# Fitting an antibody Fv to a mycobacterial mannosidase-family domain

How does an antibody grip exposed β-strands, where greasy and aromatic side chains lie beside backbone groups that need hydrogen bonds? That is the problem posed by this alpha-1,2-mannosidase family domain protein from Mycobacterium. All structures and outcomes here are computed, not measured.

Target: MTVNVPRPIVTIAPGTTGTVTLDAQRMIDGAGDYTITGMSTAGGITVAPVSGRFANDGSASVNVAITVSQAVPEEYYLVYLTTTVGESNRSSVVLVVVMDMESYG

Starting Fv: VH: QVQLQQSGPELVRPGVSVKISCKGSGYTLTDYQLHWVKQSHAKSLEWIGVFISSPGYKNYNQKFKGRATMTVDKSSSTAYMELARLTSEDSAIYYCARHHAPLVPDDYSYYWGQGTSVTVSS VL: DIVLTQSPASLAVSLGQRATISCRASESLSQLGFNLLNWFQQKPGQPPKLLISAASNLQSGVPARFIGSGSGTDFSLNIHPVEEDDTAMYFCQQIFTLPFTFGGGTKLEIK

Predicted complex (target, then binder):
């Protein structure tokens, strides 16, 4: 399979959830279930697991939710998304910018 | 301050398992994110994997999958890595490391335990 | 897996001179202008110590004579002027993709 994150950067305010889109293409036939999980190397940044099925043409376009807790400092972080199909997996890296864009009222 | 204290040296025979402990101190370890690294006597470093205690995420280097098992006991702030079916190629120093990785220089934290020597001899 | 090739494997440098250590990656480590490569120093009997993150970001408490540079697939660590305390192994590490991987290491000796 191939995996691409077209916009591998997201800005997320502390205490909120943002999304990134992951595109995947399977290369072999068979049942087309996928799972996407993720990790950050920083505490307080979590990735909601996603499961689904590839379309008949072998493609999937998946929105992955990333939640940043209120206590996470305003910095740049890495999130690693792992796409799993059967026993195969593929890792992608996303830059998460934690920033409170609503500082002005 | 973060401190990682590992268990002492192990001398074992081929075919057995070893379980290495890594005890953390401080409140920063309530959401344990620990990496395990092998350093052979040839000085090469290999990443074994990472355990994140909340939500219990694990990722193993495929080279160690099926032989390495990472766990955490939250009540004692202690992480464990168990390596099974040891051979002489497993003789190495094993490190636990805490990685807190904002990319900005002032906040990039990488704390290592002192290492645990494992010697496999017949 | 991304392979990191360090050169040279060992290096002897006179006190006060420049040491240059190279790390070449099998794939680009660049993500949106960030180069996801770390440099570690390891003195005998000690765990590795992070010197440089993101190819060029000097860590707190590390002397300014350590300079990381490069992008994409080609990276270097320069030490100038070299001091006796710099006798150590030096490793690059990529954190661009899992599994994380390390270079084979470079031994620096001060002669």
């Amino acid at each position: 399979m191939t995996v691409n994150v077209p916009r591998p950067i997201v800005t997320i305010a502390p205490g909120t959830t943002g999304t990134v889109t992951l595109d995947a293409q399977r290369m072999i036939d068979g049942a087309g279930d996928y799972t996407i999980t993720g990790m950050s190397t920083a505490g307080g940044i979590t990735v909601a697991p996603v499961s689904g099925r590839f379309a008949n043409d072998g493609s999937a376009s998946v929105n992955v939710a990333i939640t940043v807790s209120q206590a996470v400092p305003e910095e740049y972080y890495l999130v690693y998304l792992t796409t799993t199909v059967g026993e195969s997996n593929r890792s992608s890296v996303v830059l998460v910018v934690v920033m409170d864009m609503e500082s002005y009222g | 301050q973060v401190q990682l204290q590992q268990s002492g040296p192990e001398l074992v025979r081929p075919g057995v398992s070893v379980k290495i402990s890594c005890k953390g101190s401080g409140y920063t370890l309530t959401d344990y994110q620990l990496h395990w690294v092998k350093q052979s006597h040839a000085k090469s470093l290999e990443w074994i994997g990472v355990f994140i205690s909340s939500p219990g995420y694990k990722n193993y280097n495929q080279k160690f999958k099926g032989r390495a098992t990472m766990t955490v006991d939250k009540s004692s702030s202690t992480a464990y890595m168990e390596l099974a079916r040891l051979t002489s190629e497993d003789s190495a120093i094993y490190y636990c490391a805490r990685h807190h990785a904002p990319l900005v220089p002032d906040d990039y934290s990488y704390y290592w335990g002192q290492g645990t020597s494992v010697t496999v001899s017949s | 897996d991304i392979v990191l090739t360090q050169s040279p494997a060992s290096l002897a440098v006179s006190l006060g001179q420049r040491a240059t250590i190279s790390c070449r990656a099998s794939e680009s480590l660049s993500q949106l202008g960030f180069n996801l490569l770390n440099w570690f120093q390891q003195k005998p009997g000690q765990p590795p110590k992070l010197l440089i993150s993101a190819a060029s970001n000097l860590q707190s408490g590390v002397p300014a004579r350590f300079i990381g540079s490069g992008s994409g697939t080609d990276f270097s660590l320069n030490i100038h002027p070299v001091e006796e305390d710099d006798t150590a192994m030096y490793f690059c590490q990529q954190i661009f993709t899992l599994p994380f991987t390390f270079g084979g290491g470079t031994k620096l000796e001060i002669k």

Binder residues are marked HC (heavy chain) or LC (light chain) and numbered sequentially along each chain; unmarked residues are the target's. Each variant is made from, and compared with, the best design so far.

## HC Ala101Leu/Pro102Gly

Q: Is the predicted effect on affinity enhancing, neutral or detrimental?

A: Strongly detrimental. In CDR-H3, HC Ala101 grazes Thr41, Tyr76 and Tyr77, while HC Pro102 rests on Glu75 and Tyr77. The variant has no reliable pose. Leucine may crowd the space alanine occupies, though neither edit is isolated. The starting design stays.

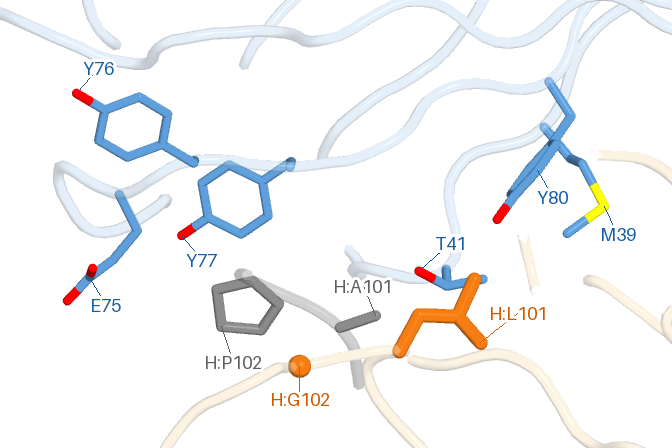
HC Ala101Leu/Pro102Gly overlaid on the earlier pose near Thr41, Glu75 and Tyr77, with old side chains gray, new ones orange and target residues blue. Dashes in these pictures mark polar contacts in a single prediction; the text counts only contacts that most of the models share.

## HC Ile52Leu/LC Phe100Ile

Q: Keep, cut or indifferent?

A: Cut; predicted binding worsens. HC Ile52 packs against Met39 and LC Phe100 against Tyr80, but neither replacement holds a steady contact. HC Gln33 also loses its hydrogen bond to Thr41. A new backbone bond between HC Asp31 and Gly43 apparently cannot compensate.

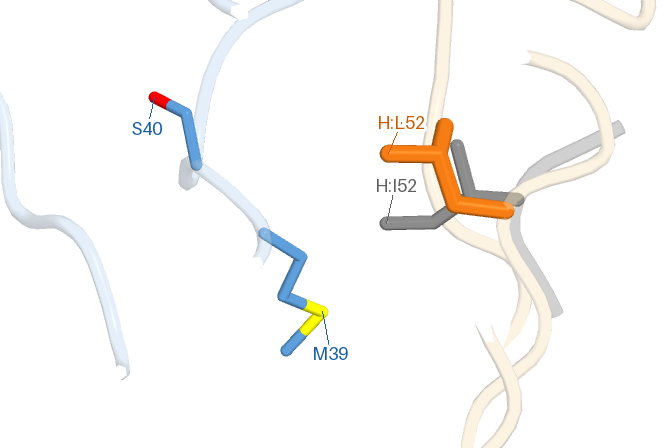
HC Ile52Leu with Met39 and Ser40.

## HC Val104Leu/Asp107Asn

Q: Do these edits weaken the interaction?

A: Yes, greatly, in the prediction. HC Val104 lies against Tyr76, whereas HC Asp107 has no stable target contact. The variant cannot be placed confidently, and the contacts do not explain why. Both edits are dropped.

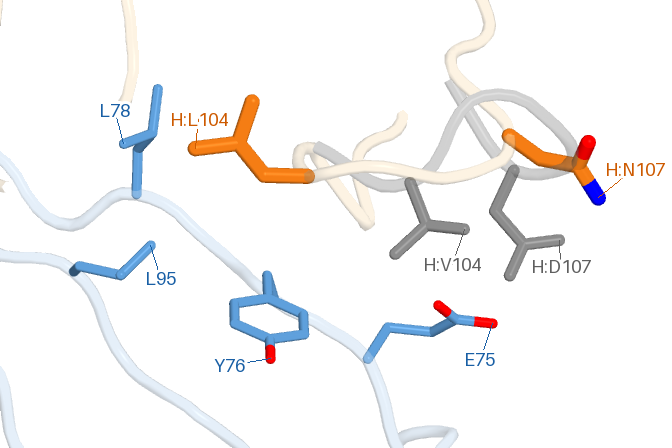
HC Val104Leu/Asp107Asn overlaid on the earlier pose near Glu75 and Tyr76.

## HC Leu103Gln/LC Phe34Asn

Q: What happens to complex formation?

A: It is predicted to be strongly disfavoured. HC Leu103 pairs its backbone with Tyr76 and packs on Tyr76 and Leu78; LC Phe34 covers Tyr76 and Leu95. No dependable pose remains, plausibly because polar amides suit this greasy patch poorly. Neither edit is kept.

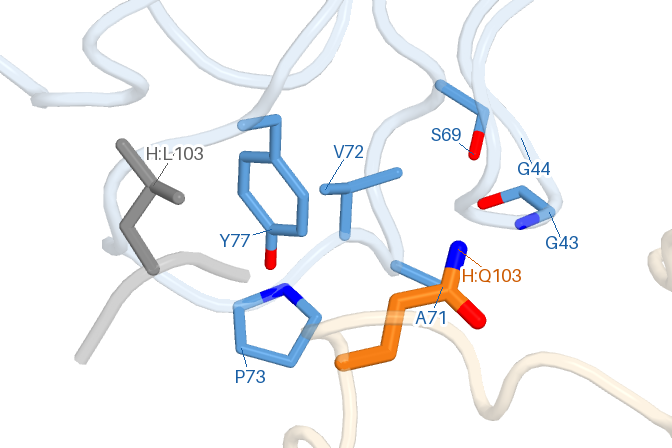
HC Leu103Gln overlaid on the earlier pose, with Gly43, Pro73 and Tyr77.

## HC Val50Leu/LC Leu36Ile

Q: Enhancing, neutral or detrimental for predicted affinity?

A: Highly detrimental. HC Val50 touches Met39, and LC Leu36 touches Leu78 and Val93. Both replacements are still hydrophobic, yet the pose becomes uncertain, suggesting that length or branching matters at one or both positions. The pair is discarded.

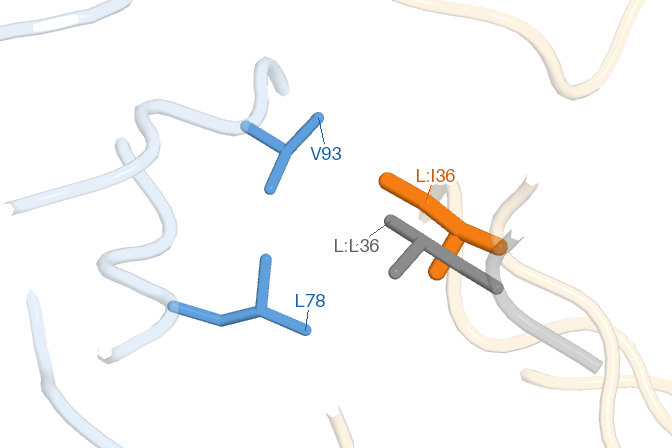
LC Leu36Ile with Leu78 and Val93.

## LC Ile95Val/Leu98Phe

Q: What is the call: keep, cut or indifferent?

A: Cut; modelled binding is far worse. In CDR-L3, LC Ile95 bonds to Tyr80 through its backbone, and LC Leu98 packs against Met39 and Tyr80. No convincing pose emerges. A bulky ring may not fit there, or the shorter valine may support the loop less well.

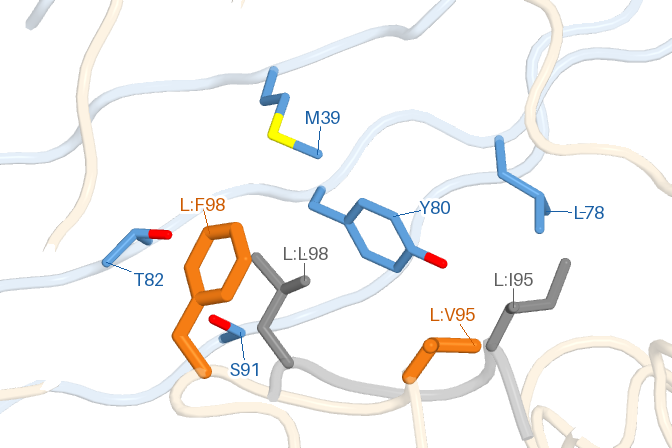
LC Ile95Val/Leu98Phe with Met39, Leu78 and Tyr80.

## HC Gln33Asp/Tyr57Leu/LC Phe96Ile

Q: Is the interaction weakened?

A: Yes, it is predicted to weaken sharply. HC Gln33 hydrogen-bonds to the backbone of Ser40 and Thr41, HC Tyr57 covers Met39, and LC Phe96 meets Val93. The variant docks unreliably and is set aside. Burying a charge or removing either ring could be responsible.

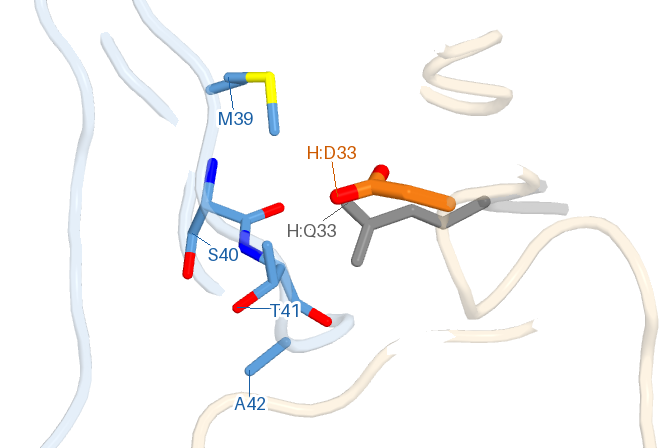
HC Gln33Asp overlaid on the earlier pose near Ser40 and Thr41.

## HC Tyr57Leu/LC Phe34Ala/Phe100Gly

Q: How does complex formation respond?

A: It is predicted to be heavily disfavoured. The edits strip aromatic rings from Met39 (HC 57), Tyr76 and Leu95 (LC 34), and Tyr80 (LC 100). No trustworthy pose results, probably because so much packing surface disappears together. None is retained.

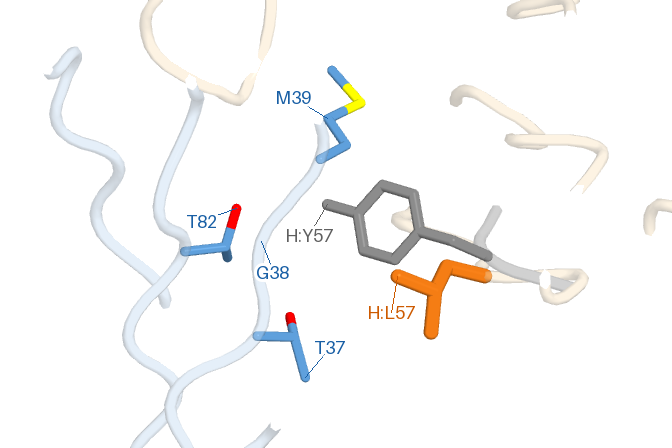
HC Tyr57Leu with Gly38 and Met39.

## HC Leu103Val/LC Thr97Ala

Q: Do these edits enhance predicted affinity, harm it or leave it neutral?

A: Neutral. HC Val103 preserves the backbone pairing with Tyr76 and the contact with Leu78, trading Tyr76 packing for Tyr77. LC 97 only brushes Ser91 either way. A smaller hydrophobe seems adequate at HC 103, but without a gain the starting design stays.

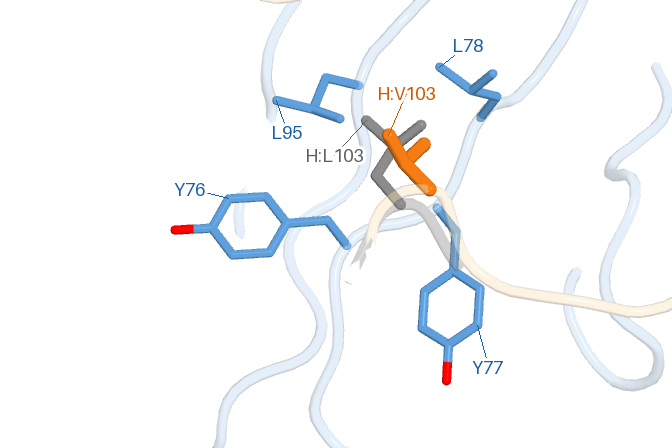
HC Leu103Val with Tyr76, Tyr77 and Leu78.

## HC Ala101Asp/LC Leu98Asn

Q: Keep these, cut them or stay indifferent?

A: Cut; computed binding falls steeply. A charge replaces the HC Ala101 methyl near Thr41, Tyr76 and Tyr77, and an amide replaces LC Leu98 against Met39 and Tyr80. The pose is unresolved. Either polar group might shed water without finding a partner.

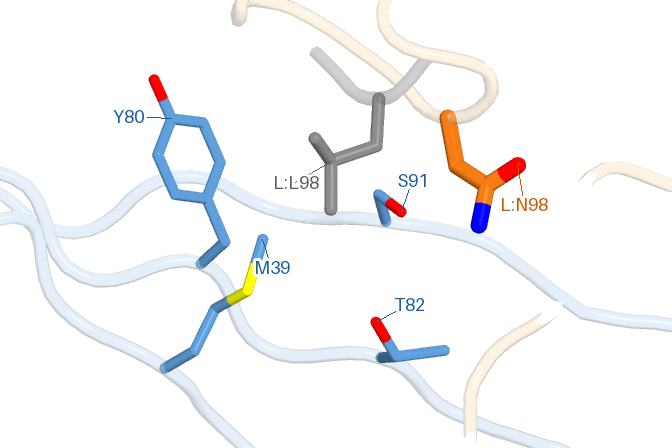
LC Leu98Asn with Met39 and Tyr80.

## HC Gln33Asp/Val50Leu

Q: Does this pair weaken the interaction?

A: Yes, markedly, in the model, so it is dropped. Both positions face the Met39–Thr41 strand, and the variant finds no credible pose. Aspartate is shorter than glutamine and cannot donate to backbone carbonyls, while leucine may crowd Met39. Each has appeared in another poor variant, but never alone.

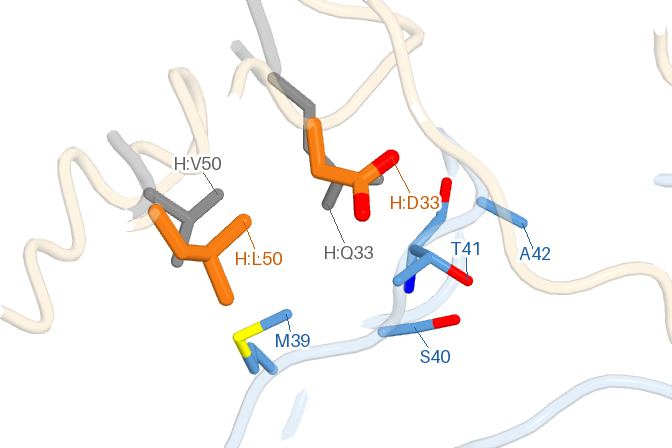
HC Gln33Asp/Val50Leu overlaid on the earlier pose near Met39, Ser40 and Thr41.

## HC Leu29Phe/Pro102Gly/LC Gln31Leu

Q: What is the outcome for complex formation?

A: It is predicted to be strongly favoured, and this becomes the best design so far. LC Leu31 gives up glutamine's hydrogen bond to the Val93 backbone but adds Leu95 to its packing on Pro8 and Val93, a good chemical match for this nonpolar patch.

HC Gly102 only skims Glu75, Tyr76 and Tyr77, yet the backbones of HC Ala101 and HC Val104 gain bonds to Thr41 and Glu75, respectively. Removing proline may let the loop settle. HC 29 has no steady contact before or after. Credit cannot be divided, but glycine is evidently tolerated here, which casts suspicion on HC Ala101Leu in the first variant.

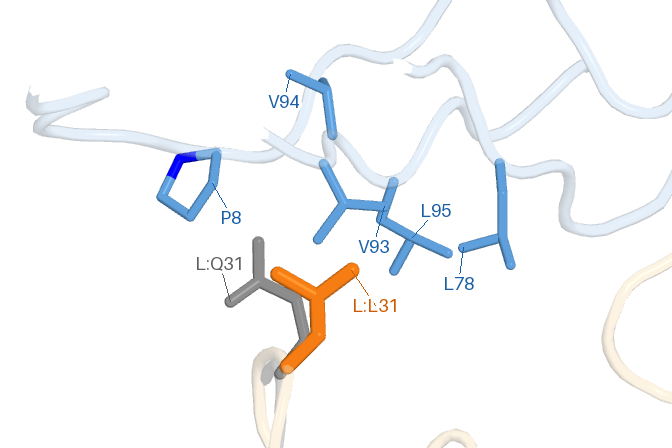
LC Gln31Leu with Pro8, Val93 and Leu95.

## LC Leu31Val/Ile95Val/Leu98Ile

Q: Classify the predicted effect on affinity: enhancing, neutral or detrimental?

A: Severely detrimental. LC Val31 retains Pro8 and Val93 but no longer reaches Leu95. LC Val95 keeps its backbone bond to Tyr80 but loses the packing isoleucine has on Leu78. LC Ile98 preserves leucine's contacts with Met39, Tyr80 and Ser91. Shortened reach is a likely cause, and all three edits are discarded.

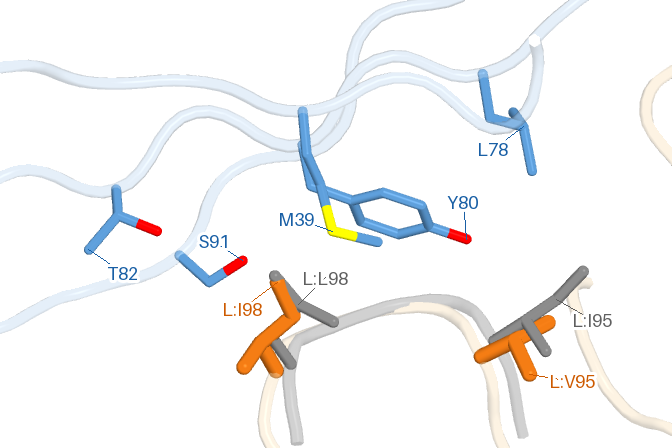
LC Ile95Val/Leu98Ile with Met39, Leu78 and Tyr80.

## HC Gln33Thr/His100Pro

Q: Is the call keep, cut or indifferent?

A: Keep; predicted binding improves, making this the best design so far. HC Thr33 still packs on Thr41 but lacks glutamine's hydrogen bonds to the strand, so those appear dispensable. HC Pro100, like histidine, scarcely contacts Thr41.

Elsewhere, HC Pro55 gains packing on Thr46 and the HC Leu103 backbone bonds to Glu75. HC Ile52 leaves Met39, LC Ile95 leaves Leu78, and LC Thr97 loses a bond to Ser91. Proline may stiffen CDR-H3 helpfully, though these mixed changes give no clear explanation.

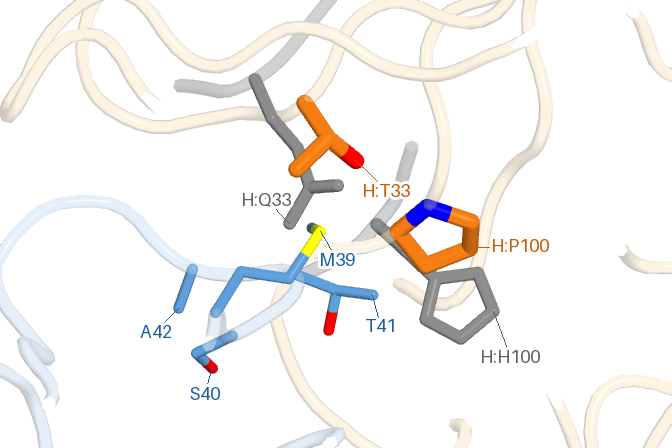
HC Gln33Thr/His100Pro with Ser40, Thr41 and Ala42.

## HC Tyr57Phe/LC Phe34Ile

Q: Do these edits loosen the interaction?

A: No, the predicted interaction is essentially unaffected, and neither is adopted. HC Phe57 covers Gly38 and Met39 as tyrosine does, suggesting the hydroxyl is unnecessary. LC Ile34 only grazes Leu95, where phenylalanine packs. LC Leu36 gains contact with Val93, while HC Leu103 loses its bond to Glu75.

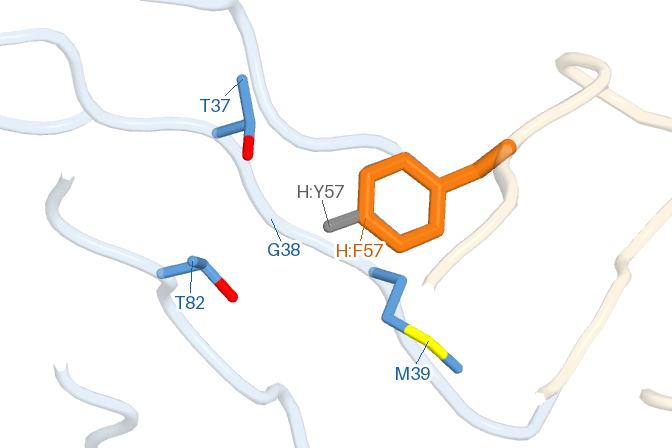
HC Tyr57Phe with Gly38 and Met39.

## LC Ile95Asp/Phe96Asp

Q: What becomes of complex formation?

A: It is predicted to be greatly disfavoured. LC Ile95 bonds through its backbone to Tyr80, and LC Phe96 rests on Val93. With aspartates, no secure pose is found, probably because adjacent negative charges are costly to bury on a hydrophobic face. Both edits are rejected.

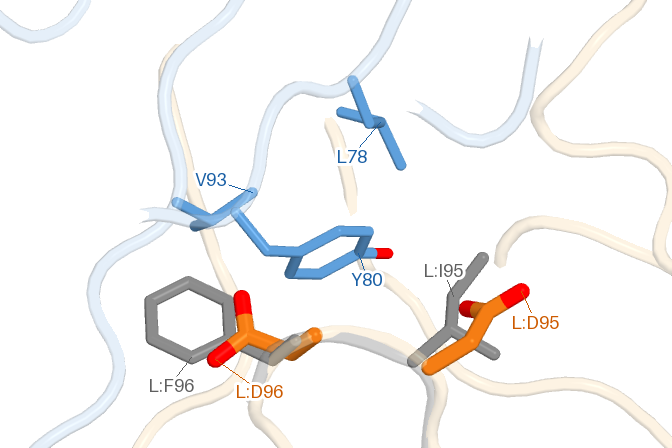
LC Ile95Asp/Phe96Asp overlaid on the earlier pose near Leu78, Tyr80 and Val93.

## HC Val104Met/LC Leu32Phe

Q: Is predicted affinity enhanced, unchanged or harmed?

A: About unchanged, so neither edit is carried forward. HC Met104 keeps the backbone bond to Glu75 and the Tyr76 contact, adding packing on Glu75. LC Phe32 meets Pro8, Ile9 and Leu95 just as leucine does, and HC Asn59 gains a bond to Thr82. The extra bulk seems to fit without helping.

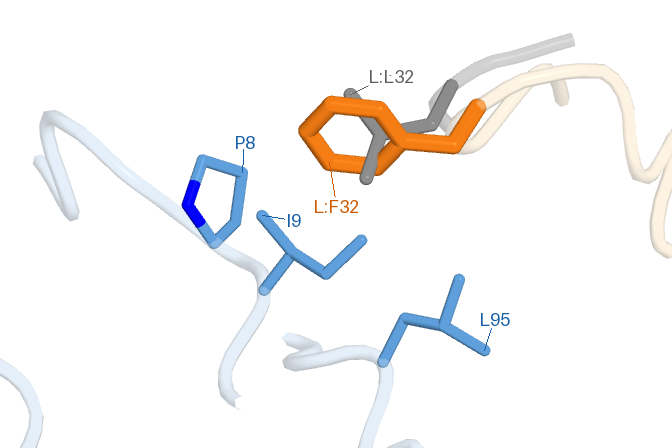
LC Leu32Phe with Pro8, Ile9 and Leu95.

## What this target wants

The best design overall carries HC Leu29Phe/Gln33Thr/Pro102Gly/His100Pro/LC Gln31Leu. Its modelled interface is confident, and it is predicted to bind far better than the start.

Final Fv: VH: QVQLQQSGPELVRPGVSVKISCKGSGYTFTDYTLHWVKQSHAKSLEWIGVFISSPGYKNYNQKFKGRATMTVDKSSSTAYMELARLTSEDSAIYYCARHPAGLVPDDYSYYWGQGTSVTVSS VL: DIVLTQSPASLAVSLGQRATISCRASESLSLLGFNLLNWFQQKPGQPPKLLISAASNLQSGVPARFIGSGSGTDFSLNIHPVEEDDTAMYFCQQIFTLPFTFGGGTKLEIK

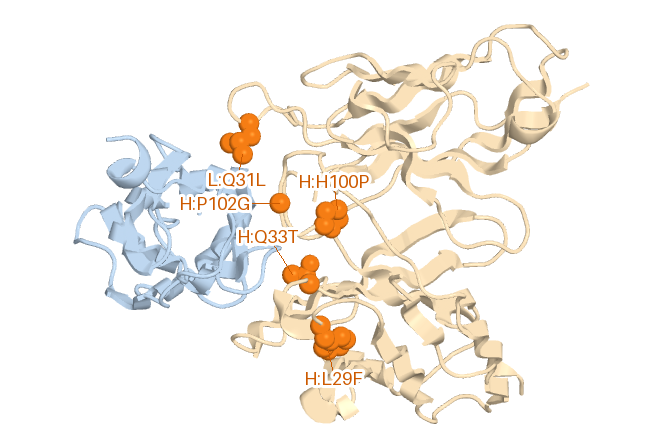
The whole final complex, with the target pale blue, the binder pale orange and side chains that differ from the start as orange spheres.

The predictions favour hydrophobic cover over Pro8, Ile9, Leu78, Tyr80, Val93 and Leu95. Leucine suits LC 31, leucine or phenylalanine LC 32, and phenylalanine or isoleucine LC 34. LC Leu36, Ile95, Phe96, Leu98 and Phe100 are best retained.

In CDR-H3, they favour backbone hydrogen bonds to Thr41, Glu75 and Tyr76, with small residues at HC 101 and 102, leucine or valine at HC 103, and valine or methionine at HC 104. Along Gly38–Thr41, they favour HC Thr33, HC Val50 and an aromatic ring at HC 57.

They disfavour aspartates or amides in place of packing hydrophobes, the removal of several rings at once, and shorter side chains at LC 31 and 95. Even conservative swaps can accompany large predicted losses, and because every edit is tested alongside others, these single-position preferences remain inferences.